A binder at this site had to bury greasy side chains without stranding the charges and backbone groups lying among them, across a surface made of strands, loops and helices. The target was a PqqD family protein from Lachnospiraceae, and the binder an 84-residue minibinder. All structures here were computed, and changes in binding reflect a model's assessment of each variant's interface, not measurements.

Target sequence: MKRYQLRYAAGTYWLSDTNPEGSVIPRPLELNETATEIWKMLEDGKKTEEIAEIFSEGNEGQKKEIQHDIEQFIDQLRQNNIDI

Starting design, the first working design: NNISPKEFLPPGMETEEDVDRFVESKAEFIGKSDEQLLELYESLLEKLEKVDPNSEEAKQLAADIIAVNIILERRVEARAAANQ

A model of the two together, with the target as the first chain:
């Protein structure tokens, strides 16, 4: 059973922890469309470099910048107790 | 592209003061035990999965889910503060 679920509800995407430790259910996080696509790729097991390659469309400078943004996204998820 | 996740707030609620007023208006939730709130949370999620995600009903269910999350978080924080 997956611990984290992505839902579309109330006009936006939200990511929730469905099996939290203890009795606390953290608030879900809102993701925009791009963040949602990245989450799905991470959940499928893609590496950050691979995801950045897909979004960069062959531009090496953009790939490095996008990879950095994805790494920051992952760090922010972890700060909110979403460990991917 | 800004892909930073953010805490989910129901539509039309812009500030934490708006959220506080909303939560305070849920007297029937505030009177429930933690176990009752967890049961309510699961029931609200089940209903949310069955309704049109763009409907007013979906917006109301999402708001109620967030209210339950906030009440439970505040109770955990209050217990932790009392134990310090």
């Amino acid at each position: 059973m997956k611990r984290y679920q992505l839902r579309y509800a109330a006009g936006t995407y939200w990511l929730s922890d469905t099996n939290p430790e203890g009795s606390v259910i953290p608030r879900p996080l809102e993701l925009n469309e791009t963040a949602t696509e990245i989450w799905k790729m991470l959940e499928d097991g893609k590496k950050t470099e691979e995801i950045a390659e897909i979004f960069s469309e062959g531009n090496e400078g953009q790939k490095k910048e996008i990879q950095h943004d994805i790494e920051q996204f992952i760090d922010q998820l972890r700060q909110n107790n979403i460990d991917i | 592209n800004n892909i930073s996740p953010k805490e989910f707030l129901p539509p039309g609620m812009e500030t934490e003061e708006d959220v506080d007023r909303f939560v305070e208006s849920k007297a029937e939730f505030i009177g429930k035990s933690d176990e009752q709130l967890l049961e309510l949370y699961e029931s609200l999620l089940e209903k949310l999965e069955k309704v049109d995600p763009n409907s007013e009903e979906a917006k109301q269910l999402a708001a109620d889910i967030i209210a339950v999350n906030i009440i439970l978080e505040r109770r955990v924080e209050a217990r932790a503060a009392a134990n310090q």

## Round 1

E49L with E73I was expected to weaken the complex. Binder E49, on helix 3, had formed a salt bridge with target R7, while binder E73, on helix 4, had hydrogen-bonded to the backbone of target R27. Hydrocarbon side chains can do neither, which may explain why the variant could not be placed reliably. Both mutations were dropped.

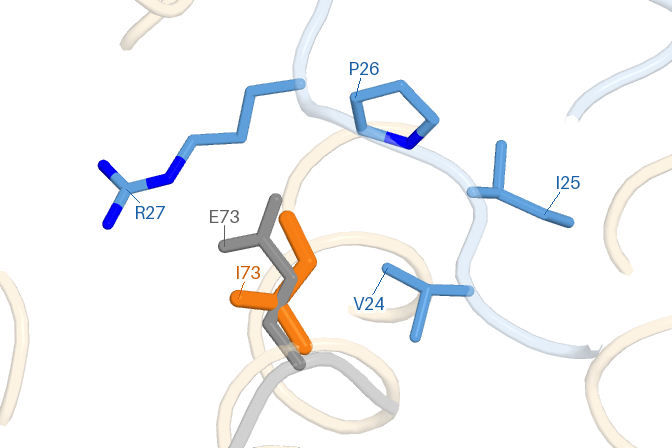
E73I superposed on the earlier pose near target I25, P26 and R27, with the old side chain gray, the new one orange and target residues blue. Dashes in these pictures mark polar contacts in a single prediction; some don't hold up in repeat predictions, and the text doesn't count them.

## Round 2

For L72N with V76M, both on helix 4, predicted affinity was about unaltered. Binder L72 had only grazed target I25, whereas asparagine hydrogen-bonded to the backbone of target S23 and I25. Methionine gave up binder V76's packing against target V24. Elsewhere, binder Y41 and L45 gained contacts, while binder P53 and N54 lost hydrogen bonds. Gains and losses apparently cancelled, and the working design stayed.

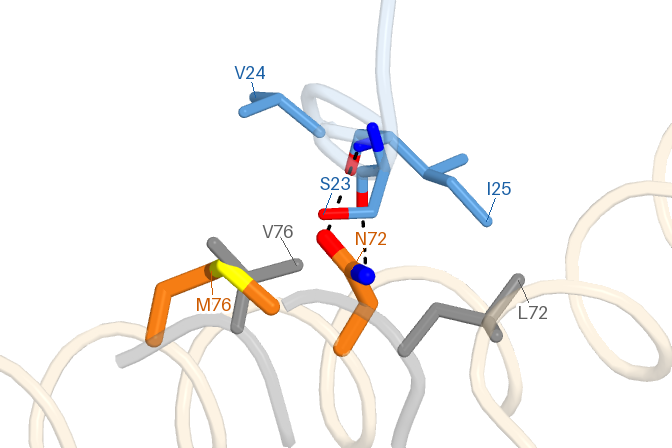
L72N and V76M beside target S23, V24 and I25.

## Round 3

Against the working design, L45R with N54K likely lost on binding. Binder L45, on helix 3, had lain at the edge of target R7, so an arginine there may have met charge repulsion. Binder N54, in a loop, had hydrogen-bonded to target Y8. No dependable binding mode emerged to separate the two effects, and neither mutation was kept.

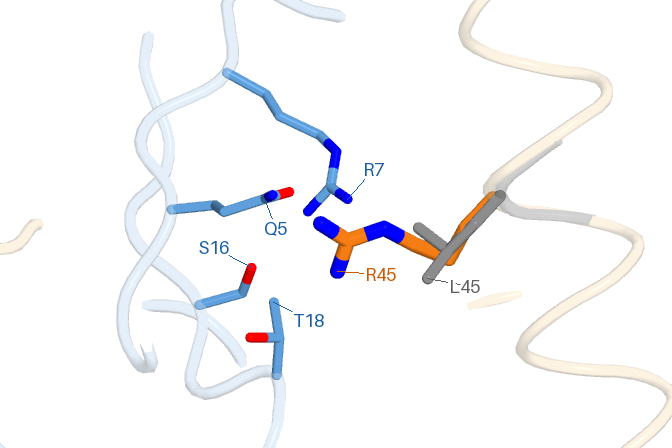
L45R superposed on the earlier pose near target Q5, R7, S16 and T18.

## Round 4

With L9V and I66A, modelled binding weakened. Binder L9, in a loop, had only brushed target R27, but binder I66, on helix 4, had rested against target P28. Alanine may have left that proline ring poorly covered, although the variant's placement was too uncertain to tell. The pair was discarded.

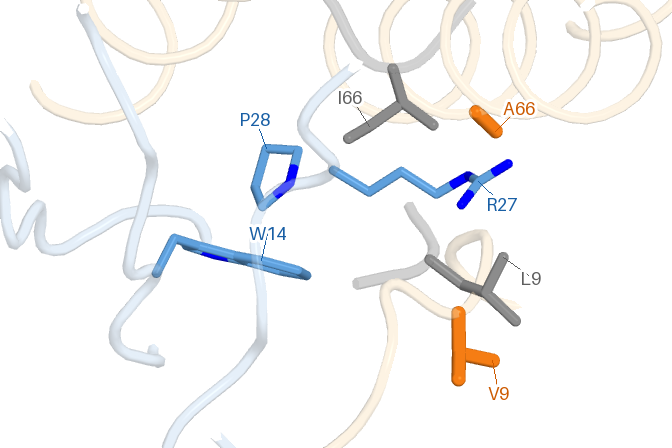
L9V and I66A with target W14, R27 and P28.

## Round 5

K6T with F8I brought a predicted loss of affinity. Binder K6, on strand 1, had paired backbones with target E30 and lain against it. Binder F8, in the following loop, had paired with target P28 and touched target T12, W14 and E30. Threonine removed a long, positive side chain from beside a glutamate, and isoleucine removed a ring. With no trustworthy pose, neither could be singled out, and both were dropped.

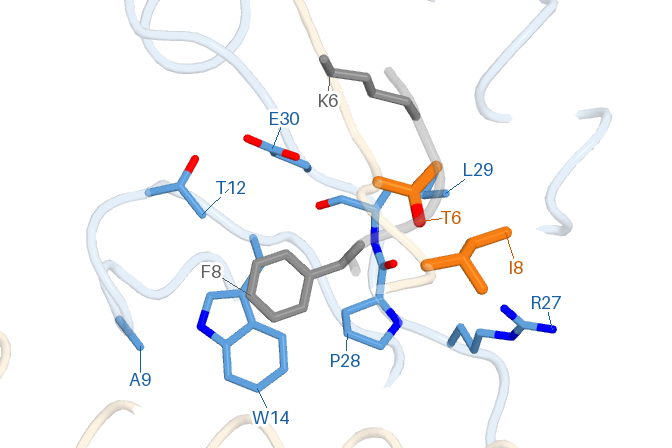
F8I and K6T superposed on the earlier pose near target W14, P28 and E30.

## Round 6

I3Q, E49R and L72V together were expected to loosen the complex. Binder I3, in the N-terminal loop, had nestled among target A35, I38 and F73, a largely nonpolar patch that glutamine would probably suit less. E49R turned target R7's salt-bridge partner into a like charge, while L72V altered a marginal contact. The model could not settle on a pose, and the working design stood.

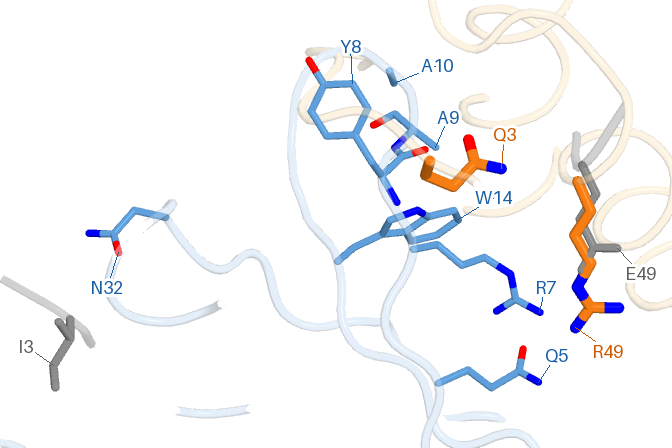
I3Q and E49R superposed on the earlier pose, with target R7, W14 and N32.

## Round 7

Predicted affinity was compromised by P5I, K6L and N54T. Binder P5, on strand 1, had sat against target L29, F73, Q76 and L77, and isoleucine kept that position hydrophobic while adding bulk. The other mutations removed the lysine beside target E30 and the asparagine bonded to target Y8. The geometry was too uncertain to apportion blame, and none was retained.

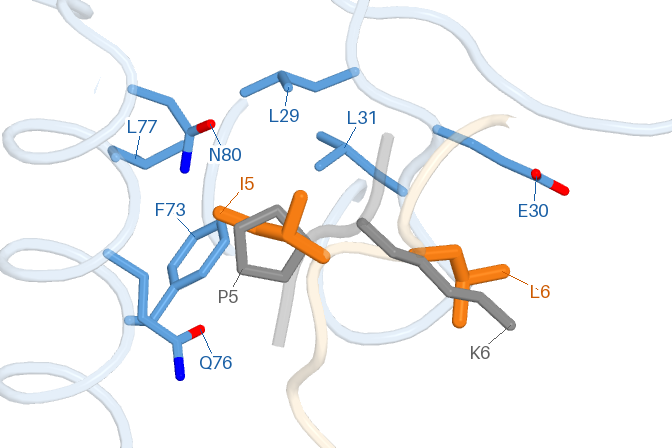
P5I and K6L with target L29, E30, F73, Q76 and L77.

## Round 8

P5V, I30T and A67T likely beat the working design on binding. Valine kept binder P5's contacts with target L29, F73 and Q76, though not L77. Next door, binder S4 traded a hydrogen bond to target Q76 for backbone bonds with target N32. Valine favors extended backbone more than proline does, so it may have helped lengthen the pairing.

Binder positions 30 (helix 2) and 67 (helix 4) made no lasting target contact before or after, though indirect effects remained possible. Binder N54's bond to target Y8 disappeared, suggesting that it was dispensable. All three mutations entered the working design.

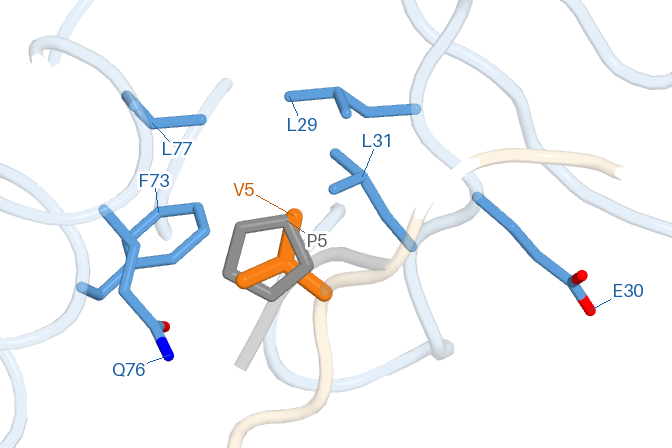
P5V among target L29, L31, F73, Q76 and L77.

## Round 9

With Y41R and E73D, modelled binding weakened sharply. Binder Y41, on helix 3, had covered target I25, and binder E73 had by now formed a salt bridge with target R27. Arginine put a charge beside a greasy side chain, and aspartate kept its charge but shortened its reach. Either could explain the lack of a credible pose, and both were rejected.

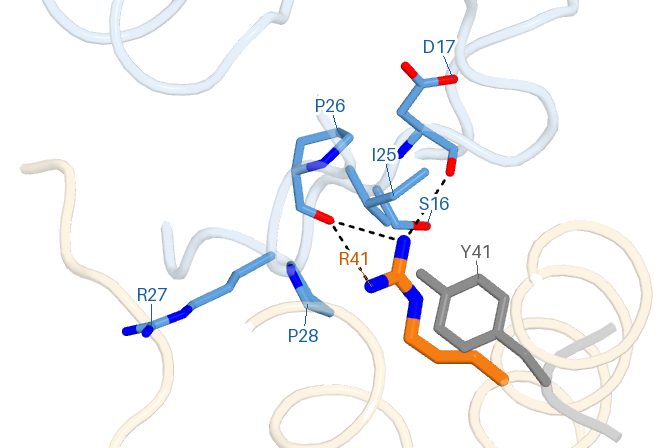
Y41R near target D17, I25, P26 and R27.

## Round 10

V5P with E7D gave a large predicted loss of affinity. The first restored proline where binder V5 had met target L29, F73 and Q76. The second shortened binder E7, the strand 1 salt-bridge partner of target R27. Since the starting design had accommodated proline, the reversal alone seemed an incomplete explanation for the unresolved pose. The working design was unchanged.

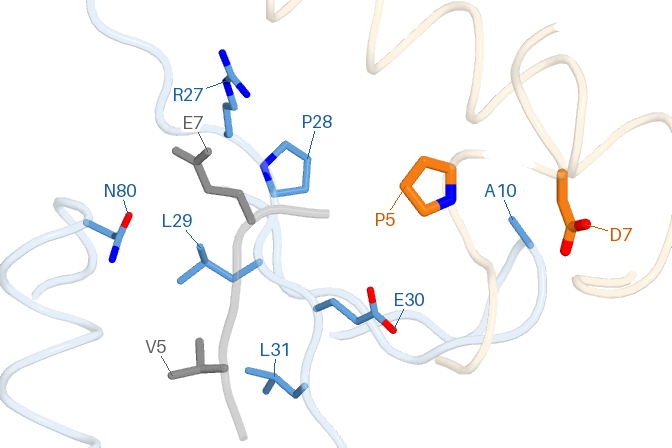
V5P and E7D superposed on the earlier pose near target R27, L29 and E30.

## Round 11

E42P with R79K was expected to weaken the complex greatly. Binder E42 had no persistent target contact, but proline there could have distorted helix 3, which carried residues facing target R7 and I25. Binder R79, on helix 4, had hydrogen-bonded to target S23, a bond lysine might not reproduce. No convincing complex was modelled, and both were set aside.

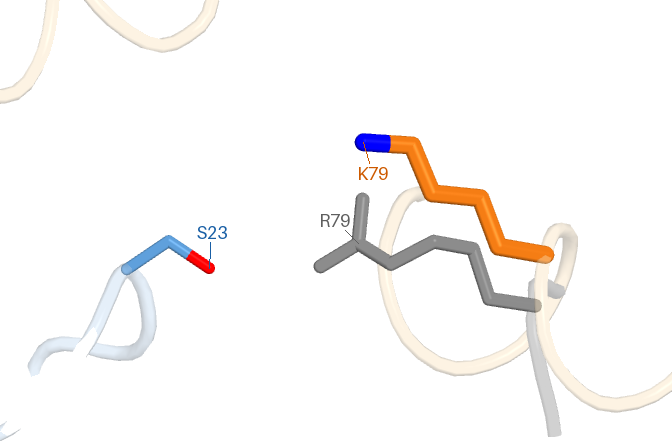
R79K beside target S23.

## Round 12

Predicted affinity was essentially unaltered by N2D with L38A. Binder position 2, in the N-terminal loop, bonded to target N32 through its backbone, and aspartate preserved this. On helix 3, alanine lost most of binder L38's contact with target I25, while binder N54 regained its bond to target Y8. The leucine thus seemed of modest importance, but the pair was not adopted.

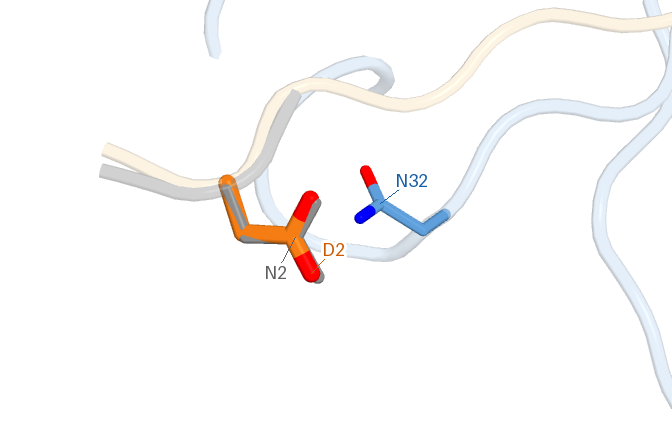
N2D beside target N32.

## Round 13

N1M with L9E likely tied with the working design on binding. Binder N1 had skimmed target T34 and D69, whereas methionine lay against target T34, F55 and I66 and made a backbone hydrogen bond to target D69. Binder position 9 stayed peripheral, shifting from target R27 to E30. The contacts did not explain why the extra packing brought no gain, and neither mutation was carried forward.

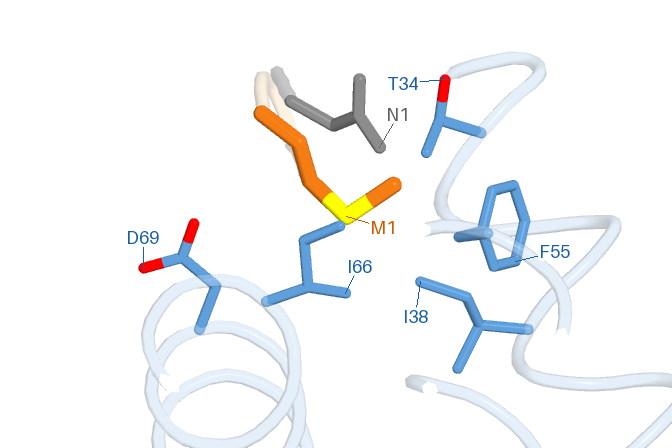
N1M with target T34, F55, I66 and D69.

## Round 14

With A58G and I70T, both on helix 4, modelled binding weakened. Glycine lost binder A58's faint contact with target A10, and threonine only grazed target R27, against which binder I70 had packed. Arginine's long stem offers nonpolar surface, so uncovering it plausibly cost something, though glycine could also have destabilized the helix. Both were dropped.

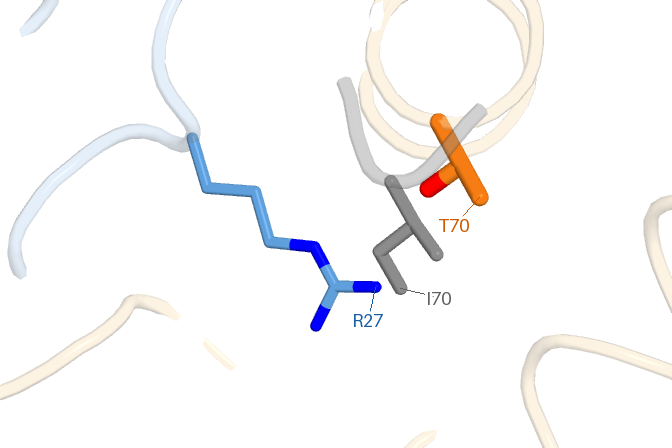
I70T beside target R27.

## Round 15

I3Y with N69Q brought a predicted gain of affinity. At binder position 3, tyrosine kept isoleucine's contacts with target A35, D69 and F73 but lost target I38 and I70. On helix 4, binder N69 had touched target I25 and R27 and bonded to the backbone of target P26. Glutamine instead bonded to the backbone of target I25 and to target R27, lying along all three residues. Binder I66 also gained contact with target R27.

Glutamine's extra reach may have fitted this loop better, though tyrosine's share was not isolated. Both joined the working design.

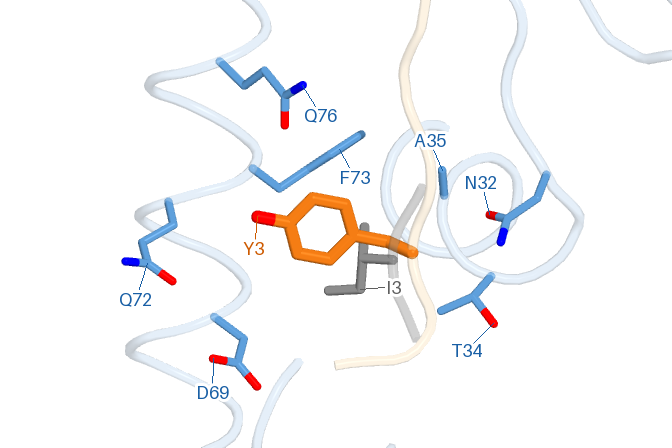
I3Y with target A35, D69, F73 and Q76.

## Round 16

N1R, Y41E and E49Q were expected to weaken the complex severely. Binder N1 had by then hydrogen-bonded to target D69, which arginine might in principle also do. Y41E replaced the ring over target I25 with a charge, as in round 9 but of opposite sign, and E49Q neutralized the partner of target R7. These two seemed the likelier causes, but without a reliable pose that remained conjecture. None was kept.

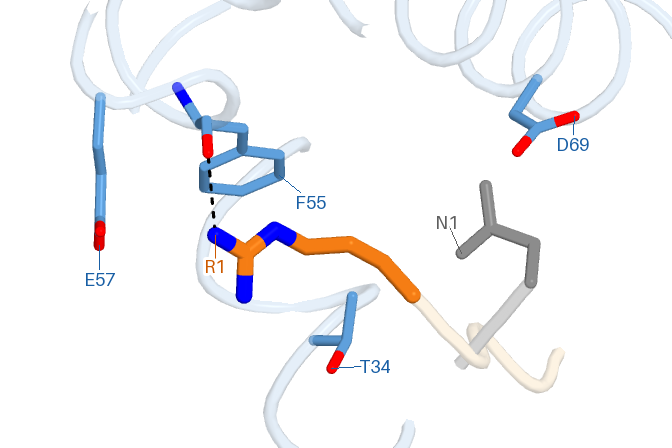
N1R with target T34, F55, E57 and D69.

## Round 17

Predicted affinity improved with F8I and L9T. Isoleucine kept binder F8's backbone pairing with target P28 and its contacts with target W14 and E30. It lost target T12 but added target L29 and a backbone hydrogen bond to target R27. Threonine, like binder L9, only brushed target R27. Elsewhere, binder E42 gained a salt bridge with target R7, while binder E7 lost its bridge to target R27 and binder P53 its backbone bond to target A10.

A branched side chain at binder position 8 may have suited the extended backbone. Its success here cast suspicion on K6T in round 5, although the surrounding sequence had changed. Both mutations were kept.

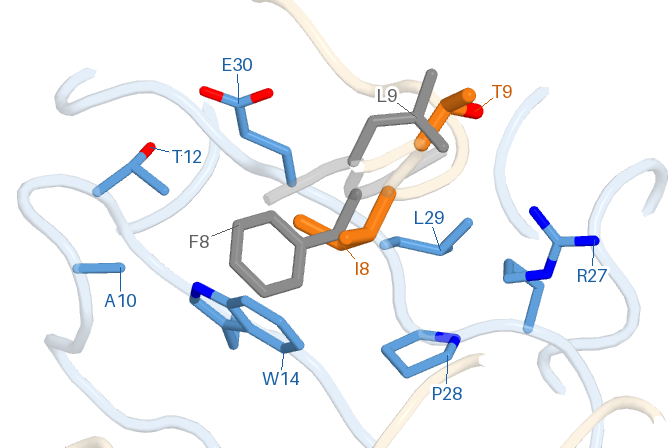
F8I and L9T with target W14, R27, P28, L29 and E30.

## What the predictions favored

The best design came from round 17 and carried I3Y, P5V, F8I, L9T, I30T, A67T and N69Q. It was predicted to bind far better than the start, with a confidently modelled interface.

Final design: NNYSVKEITPPGMETEEDVDRFVESKAEFTGKSDEQLLELYESLLEKLEKVDPNSEEAKQLAADIITVQIILERRVEARAAANQ

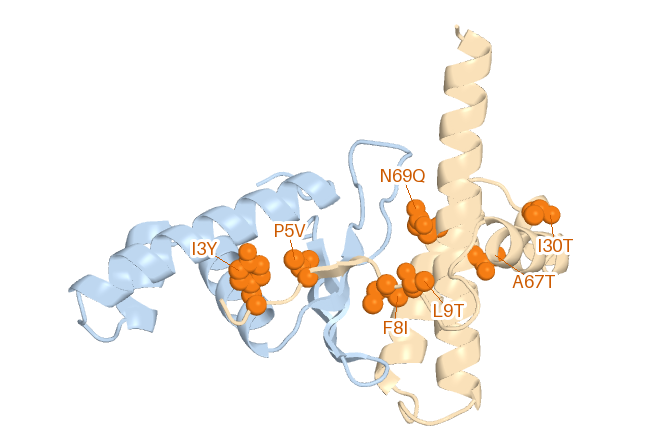
The whole final complex, with the target pale blue, the binder pale orange and side chains that differ from the start as orange spheres.

The predictions favored an extended segment pairing binder S4, K6 and I8 with the backbone of target N32, E30 and P28. Along it, they favored tyrosine at binder position 3 against target F73, branched hydrophobes at 5 and 8, and lysine at 6. On the helices, they favored Y41 over target I25, nonpolar L48 and I65 against target W14, and glutamates at 42 and 49 facing target R7. The target loop from I25 to P28 was best served by binder Q69's hydrogen bonds, with isoleucines retained at binder positions 66 and 70.

Because mutations always came in groups, the cautions were inferences too. The predictions disfavored variants that put a charge at binder position 41, removed the charge at 6 or 49, shortened the glutamates at 7 or 73, trimmed the hydrophobes at 66 or 70, or introduced a helix breaker at 42 or 58. Added contacts at binder positions 1 and 72 came with no net predicted gain.